Shaping a nanobody against acyl-homoserine-lactone synthase

The binder, a nanobody, covers a surface of strands, loops and a helical stretch on acyl-homoserine-lactone synthase from Rhodobacterales. All structures and binding effects come from a computer model's assessment of the interface, not from measurement.

Target sequence: MDRPLKYKQTYPLPEGFPELTPANGTSRAPNTLARLEIFAVKSSPPTSRGDIGNIRATTLNFRNIYEYGTLLAKYLETRKSIFIDQLKWQVGEADGMEFDQYDTPACRWVVLHEFGEVLGGVRLLPTTAECGVYSYMLRDAQRGILKGIPSDVLFIDAPVKHSVWEASRFFVAKDVASSRRLLVQQELFHQMTTVAMEGGATSILGIVPSVWARWSRRLNINASPVGAKFSIDGTVSQSVLFNIHK

Starting nanobody: DVQLVESGGGLVQAGGSLRLSCAASGFTIRSNFIYWGRQAPGKGREWVSGIYWNIDITAYASSVKGRFTISRDNAKNTLYLQMNNLKPEDTALYYCVKILPNTWIDRNGYSPDAYWGQGTQVTVSS

Predicted structure:
């Protein structure tokens, strides 16, 4: 494998390197449904986990990626397809992949896939994570290091606790058939909570659109608001804490 | 039925202290998110301090941090706010709020899915 060349260059990070929503995009303000797809119920209410058929869940980290061929690359390419190509987020990309300063050895990438295709994914990062000056997205927003998320995003000092993990980049791929999207969303959420619990978490911290709060009641998901609602590019969002204990 | 009853307000000189209580009934405070808000005369509501039970973290608005301390007594099902070094700008109606899960809170502390106490008046004179 050739050595990386990026250590020999000084690349300024993009101004306003926003992670969740660009501040003032000329982008697709009216369509927020792609962000809400985990929470949009188009079929019968969930009663139990359905038959997932050939869907596989794989949790990747820097130590195990050799075991899964090109899966990490395909996951990062799918992130670009969703967050940059479809949602027009102004986030960084390189070589056809979307990734940022929070894709570190401390994180876990939970990937749903079938026959070599990525169906969905989510990134988990322990709130105890550190890499250079960076911790996790919500903490760094509060510290003023991460732009694009308000520094008052949380009511609390951002937790640094073994029992709290951050979730980000939750998506279902656009190619997933409408009839299967609910099943993929539910399985991804289940796997996300399982992986976090295996890491010692009792709670998951994240930013969701505010409409999700009422929708999640119908799915029996227990989430508490931990920040006031705020608006990014016309989308009203808020920080929540998912209780995954039990 | 859910009730929140605040007490402990009153008139106090600047630099003084008060301890507010919020007695809860109809639910167990250990299992819920509860916070103190306040509303000064002629101003909007302001979030003051809260407790997140499931991660055992307390939170404070920047205007009161270091001066106010939130605490609880689970046996009495009561939330407390110890207010020290009071200033005239702390004059307000103080109330406690129980927030239901799966809702939102705005920057003024309003939530559509909440139970509110009636409040207790705190007046800080010069």
């Amino acid at each position: 494998m050739d050595r990386p060349l990026k250590y020999k260059q000084t690349y300024p990070l993009p101004e306003g390197f926003p992670e969740l929503t660009p501040a003032n995009g000329t982008s697709r303000a009216p369509n927020t449904l792609a962000r809400l797809e985990i929470f949009a119920v188009k079929s019968s209410p969930p009663t139990s986990r359905g038959d997932i058929g050939n869907i596989r869940a794989t949790t990747l980290n820097f130590r195990n990626i050799y075991e899964y061929g090109t899966l990490l690359a395909k996951y990062l390419e799918t992130r670009k397809s969703i967050f940059i190509d479809q949602l027009k987020w102004q986030v960084g990309e390189a070589d056809g992949m979307e990734f940022d300063q929070y894709d570190t050895p401390a994180c876990r990438w939970v990937v749903l896939h079938e026959f070599g295709e990525v169906l969905g994914g989510v990134r988990l990062l322990p709130t105890t994570a550190e890499c250079g000056v960076y911790s996790y997205m919500l903490r760094d927003a509060q510290r003023g290091i991460l732009k694009g998320i308000p520094s008052d995003v949380l009511f609390i000092d951002a937790p640094v606790k073994h029992s709290v993990w951050e979730a980000s980049r939750f998506f279902v791929a656009k190619d997933v058939a409408s009839s299967r999207r609910l099943l993929v969303q539910q399985e991804l959420f289940h796997q996300m909570t399982t992986v976090a619990m295996e890491g010692g978490a009792t709670s998951i911290l994240g930013i969701v659109p505010s409409v999700w709060a009422r929708w999640s009641r119908r799915l029996n998901i227990n989430a508490s608001p931990v920040g006031a609602k705020f608006s990014i590019d016309g989308t009203v969002s808020q920080s929540v804490l998912f209780n995954i204990h039990k | 039925d859910v009730q929140l009853v605040e007490s402990g307000g009153g008139l106090v000189q600047a630099g003084g202290s008060l301890r507010l209580s919020c007695a809860a009934s109809g639910f167990t405070i250990r299992s819920n998110f509860i916070y103190w808000g306040r509303q000064a005369p002629g101003k909007g509501r302001e979030w003051v301090s809260g407790i997140y039970w499931n991660i055992d973290i307390t939170a404070y608005a920047s205007s009161v941090k270091g001066r106010f301390t939130i605490s609880r007594d689970n046996a009495k099902n009561t939330l407390y706010l110890q207010m020290n070094n009071l200033k005239p700008e702390d004059t307000a109606l103080y109330y406690c709020v129980k927030i239901l899960p799966n809702t939102w809170i705005d920057r003024n502390g309003y939530s559509p899915d909440a139970y509110w106490g009636q409040g207790t008046q705190v007046t800080v004179s010069s």

Numbering runs sequentially along each chain, without an antibody scheme. Replacements are always in the binder, and each design is built on and compared with the current lead, initially the starting nanobody.

What does Asp106Trp do in CDR3, where the aspartate only grazes target Ala228 and Lys229?

Prediction: The design ranks lower and is dropped. Tryptophan merely grazes the same residues, so the contacts leave the decline unexplained.

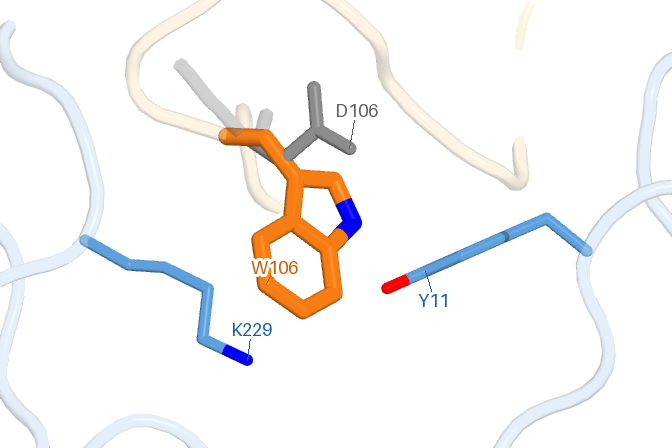
Asp106Trp near target Tyr11 and Lys229, with the old side chain gray, the new one orange and target residues blue. Here and below, any dashes link polar atoms that lie close in one sampled model; the text counts only contacts that most of the models share.

What follows from Asn54Asp in CDR2, where the asparagine lightly brushes target Thr202, Ser203 and Asn243?

Prediction: Predicted affinity rises, and this becomes the current lead. Asp54 forms a salt bridge with target Lys161 and a hydrogen bond to Ser163. The pose shifts, and binder Trp53 gains a hydrogen bond to target Ser203. Pairing a negative charge with the lysine probably drives the gain.

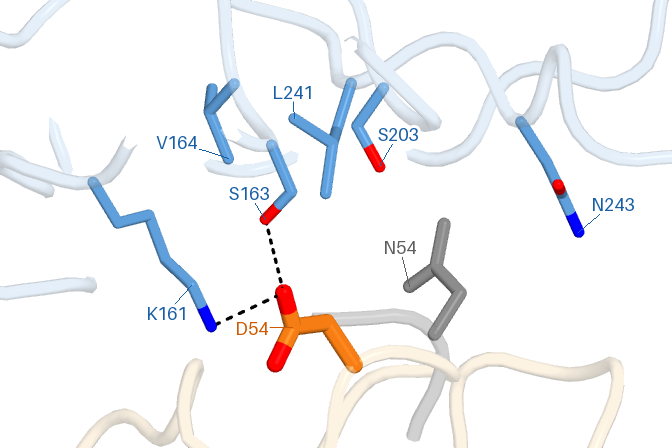
Asn54Asp with target Lys161, Ser163, Ser203 and Asn243.

CDR3's Arg107 makes a salt bridge with target Asp152 and rests against Ala228. How does Arg107Ile fare?

Prediction: It is far less likely to bind, by the model, and is discarded. Isoleucine still meets Ala228 but cannot pair with Asp152, and binder Asp54 and Asp56 lose their salt bridges to target Lys161. Arginine's charge appears to matter more than its packing.

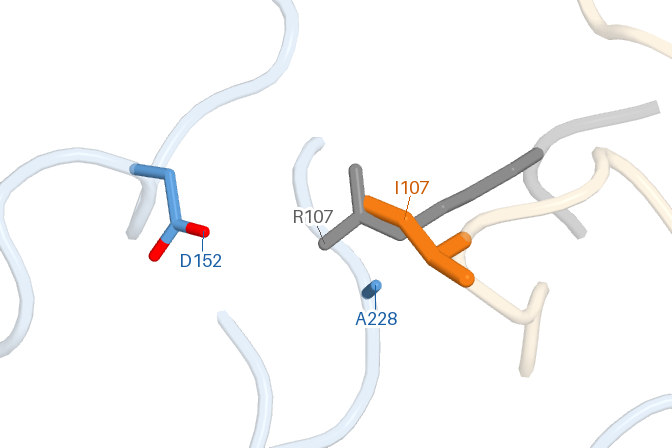
Arg107Ile with target Asp152 and Ala228.

What about Trp104Met, Ile105Val and Arg107Pro together in CDR3? Trp104 lies against target Lys229, Ile105 contacts Phe155, Pro225 and the Lys229 backbone, and Arg107 pairs with Asp152.

Prediction: The combination is predicted to weaken binding, so the current lead stays. In a shifted pose, methionine also reaches target Ala213 and Gln238, but valine keeps only glancing contacts and proline none that persist. Losing the Asp152 pairing plausibly contributes, though the effects cannot be separated.

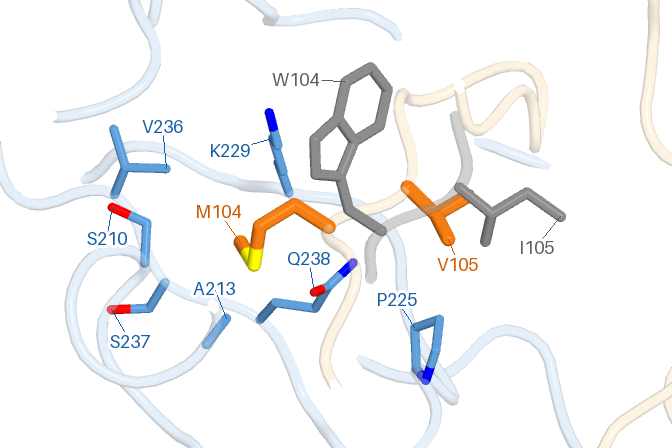
Trp104Met and Ile105Val with target Ala213, Pro225, Lys229 and Gln238.

CDR2's Trp53 hydrogen-bonds to target Ser203 and lies against Ser224, Leu241, Phe242 and Asn243. CDR3's Asn102 hydrogen-bonds to target Ser216 and the backbone of Ile221 and Ala223, among other contacts. What do Trp53His and Asn102Ser do?

Prediction: Predicted affinity falls, and neither is kept. The pose shifts and histidine finds no lasting contact, while serine preserves the hydrogen bonds. The loss of the broad tryptophan ring is therefore the likelier cause.

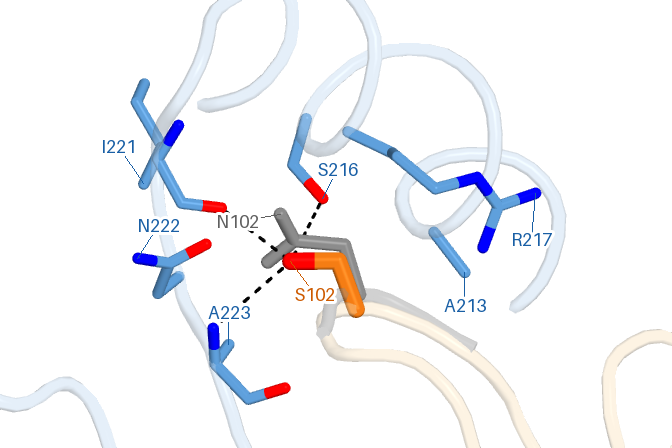
Asn102Ser with target Ser216, Arg217, Ile221 and Ala223.

What happens with Trp104Met alone, replacing the ring that lies against target Lys229?

Prediction: This design ranks lower, leaving the current lead in place. Methionine touches target Ser210 and Gln238 as well as Lys229. However, the salt bridges to target Lys161 disappear, as does binder Thr103's hydrogen bond to Gln238, and these losses may outweigh the added packing.

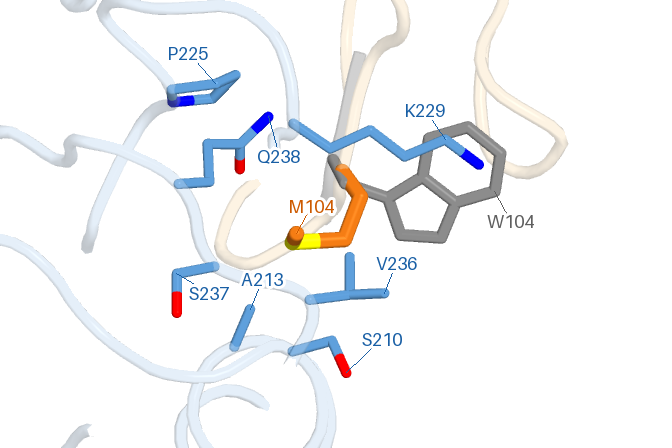
Trp104Met with target Ser210, Lys229 and Gln238.

How do Trp53Gln, Asn102Gly and Arg107Pro fare together? The old residues engage the target's strands around Leu241, its helix at Ser216, and Asp152, respectively.

Prediction: Predicted affinity decreases sharply, and the design is set aside. The pose moves, glutamine has no stable partner, glycine makes only backbone hydrogen bonds, and proline meets Ala228 without a salt bridge. Several anchors go at once, so none can be singled out.

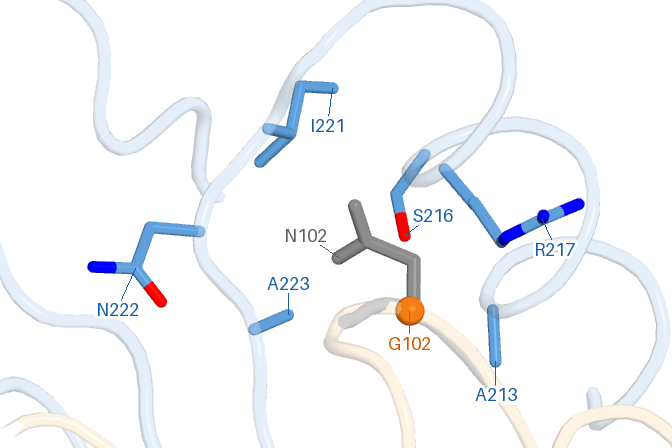
Asn102Gly with target Ser216, Arg217 and Ala223.

In CDR1, Ile29 has no lasting target contact, and Ser31 skims target Asn222 and Asn243. What comes of Ile29Phe with Ser31Asp?

Prediction: The pair is predicted to strengthen binding and enters the current lead. The Asp31 backbone hydrogen-bonds to target Asn243, while Phe29 stays off the target. The new bond may help, but so might a change in loop shape, and neither replacement is tested alone.

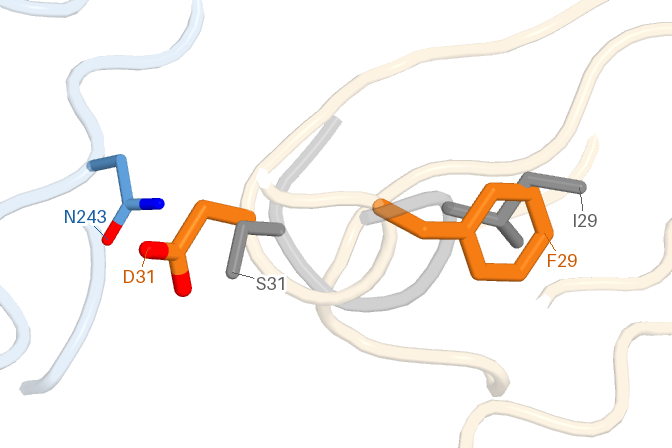
Ser31Asp and Ile29Phe with target Asn243.

What is the effect of Phe33Ala, Trp104Met and Pro112Asp? CDR1's Phe33 rests on target Ser224, Trp104 rests on Lys229, and CDR3's Pro112 has no consistent partner.

Prediction: The design ranks higher, and all three are carried forward. Ala33 only skims Ser224, Met104 spreads across target Ser210, Lys229, Ser237 and Gln238, and Asp112 makes no lasting contact. Binder Tyr35 gains a hydrogen bond to the target's Pro225 backbone, perhaps because alanine leaves room. Since Trp104Met alone ranked lower earlier, the credit belongs to the combination.

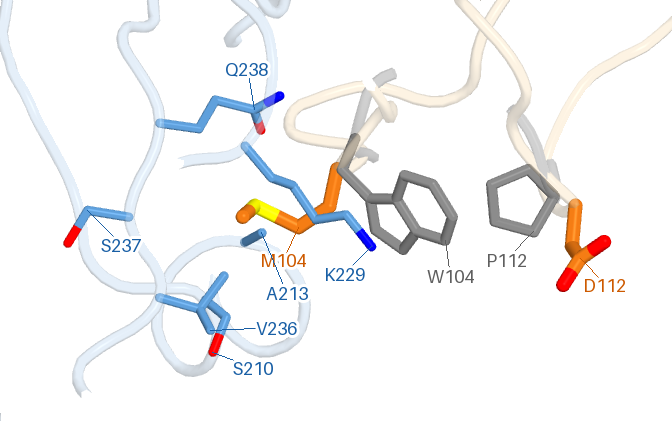
Trp104Met and Pro112Asp with target Ser210, Lys229, Ser237 and Gln238.

Asp54 pairs with target Lys161, Met104 covers the patch around Gln238, and Ile105 sits against Phe155 and Pro225. What do Asp54Asn, Met104Trp and Ile105Val do?

Prediction: The result is less likely to bind, by the model, and is not kept. Asparagine gives up the salt bridge and just brushes target Ser163. Tryptophan retains most of methionine's contacts, and valine retains isoleucine's. The lost charge is the likeliest cause, consistent with Asn54Asp on its own.

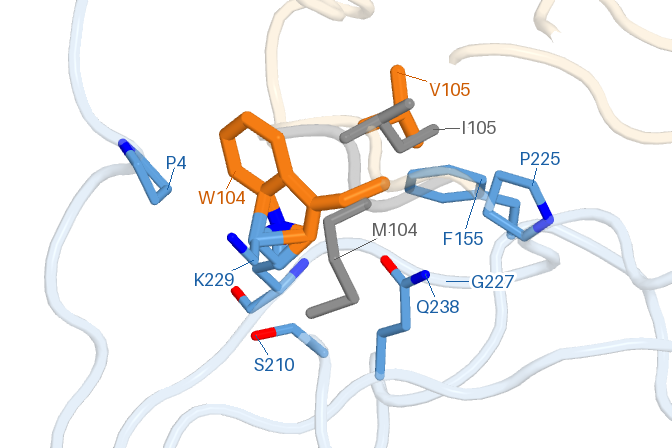
Met104Trp and Ile105Val with target Phe155, Ser210, Pro225, Lys229 and Gln238.

What does Leu100Val do at a CDR3 position with no persistent target contact?

Prediction: Predicted affinity is essentially unchanged, and leucine stays. Valine also stays off the target, which probably explains the indifference.

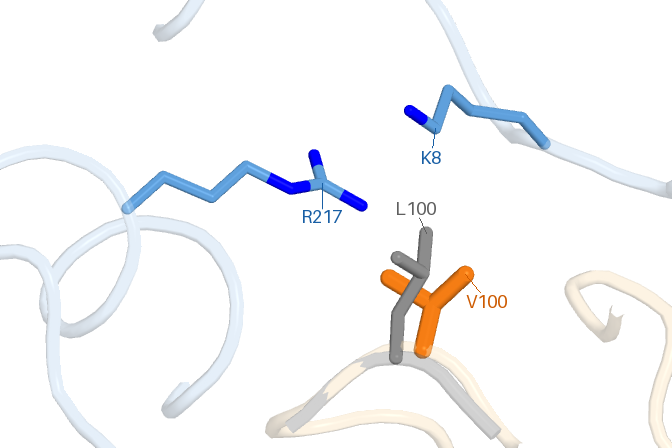
Leu100Val near target Lys8 and Arg217.

How do Asp31Gln, Trp53Leu and Ile57Phe fare? Asp31 now hydrogen-bonds to target Asn222 and Asn243 and pairs with Lys246, Trp53 covers the strands around Leu241, and CDR2's Ile57 touches Ile156 and Leu241.

Prediction: The design ranks far lower, so the current lead holds. Glutamine only grazes Asn222, and leucine loses tryptophan's contacts. Phenylalanine meets target Ile156, Pro159 and Lys161, apparently too little to offset the missing charge and ring.

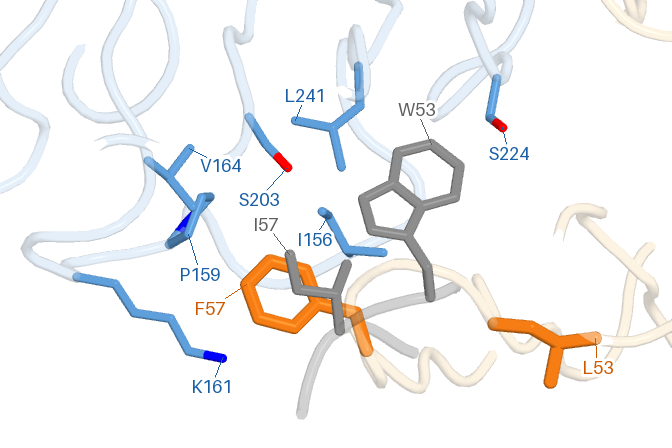
Ile57Phe and Trp53Leu with target Ile156, Pro159, Lys161, Ser203 and Leu241.

Neither Arg30 in CDR1 nor Leu100 holds a contact with the target. What follows from Arg30Ser with Leu100Val?

Prediction: The design ranks about level with the current lead, which is retained. Serine stays clear and valine only brushes target Arg217, suggesting that neither position contributes much directly.

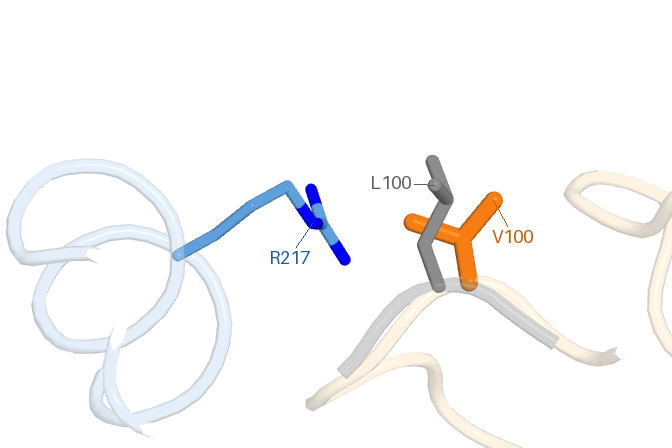
Leu100Val with target Arg217.

What about Trp53Gly, Leu100Thr and Pro101Ile? Trp53 covers the target's strands, Leu100 lacks a partner, and CDR3's Pro101 skims target Arg217, Ile221 and Ala223.

Prediction: Predicted affinity falls steeply, and the replacements are dropped. Isoleucine meets target Asn222, but glycine and threonine have no lasting contacts. Binder Tyr52 also loses its hold on target Ser224, Pro225 and Leu241. Removing the ring probably undermines this patch, though the CDR3 replacements may contribute.

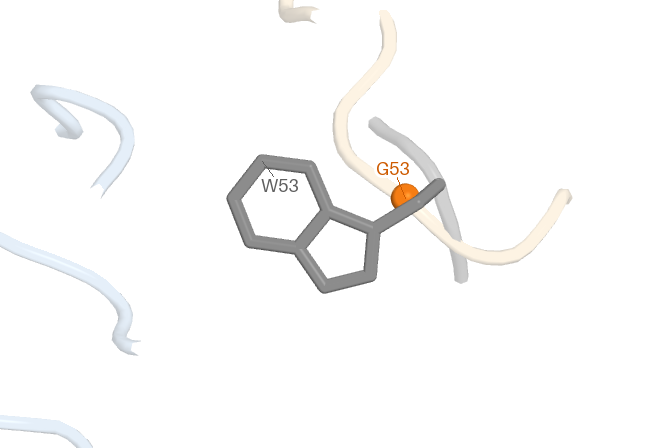
Trp53Gly, with no target residue close enough to be drawn.

The best design overall carries Ile29Phe, Ser31Asp, Phe33Ala, Asn54Asp, Trp104Met and Pro112Asp. It ranks far higher than the starting nanobody, and its modelled interface is confident.

Its sequence: DVQLVESGGGLVQAGGSLRLSCAASGFTFRDNAIYWGRQAPGKGREWVSGIYWDIDITAYASSVKGRFTISRDNAKNTLYLQMNNLKPEDTALYYCVKILPNTMIDRNGYSDDAYWGQGTQVTVSS

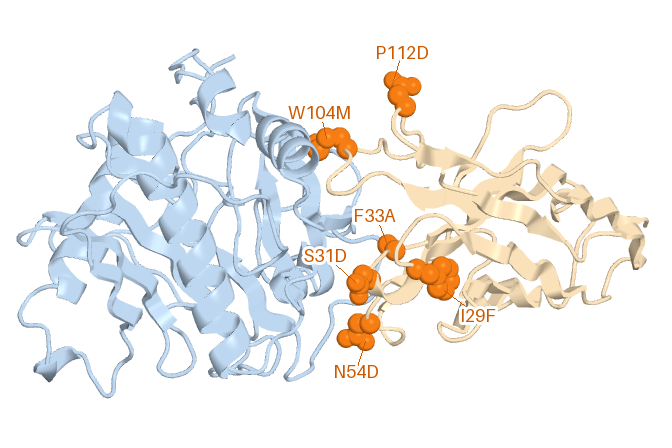
The whole final complex, with the target pale blue, the binder pale orange and side chains that differ from the start as orange spheres.

For this target, the predictions favor complementary charges around a packed center. The clearest evidence supports aspartate at binder position 54, facing target Lys161, and arginine at 107, facing Asp152. Binder Asp31, Asp56, Lys65 and Asp113 add pairings with target Lys246, Lys161, Asp157 and Arg217, respectively, though none is tested alone.

In the center, the predictions favor tryptophan at binder position 53, over the target strands around Leu241. Every design replacing it ranks lower, although always with other changes present. Binder Tyr52, Ile57 and Ile105 supply further hydrophobic packing, and a small polar side chain at 102 hydrogen-bonds to target Ser216. Methionine at 104 is favored only in combination, alongside Ala33 and Asp112, while positions 30 and 100 tolerate serine and valine, respectively. The changes to avoid are removing the charge at 54 or 107, shrinking Trp53, and placing tryptophan at 106.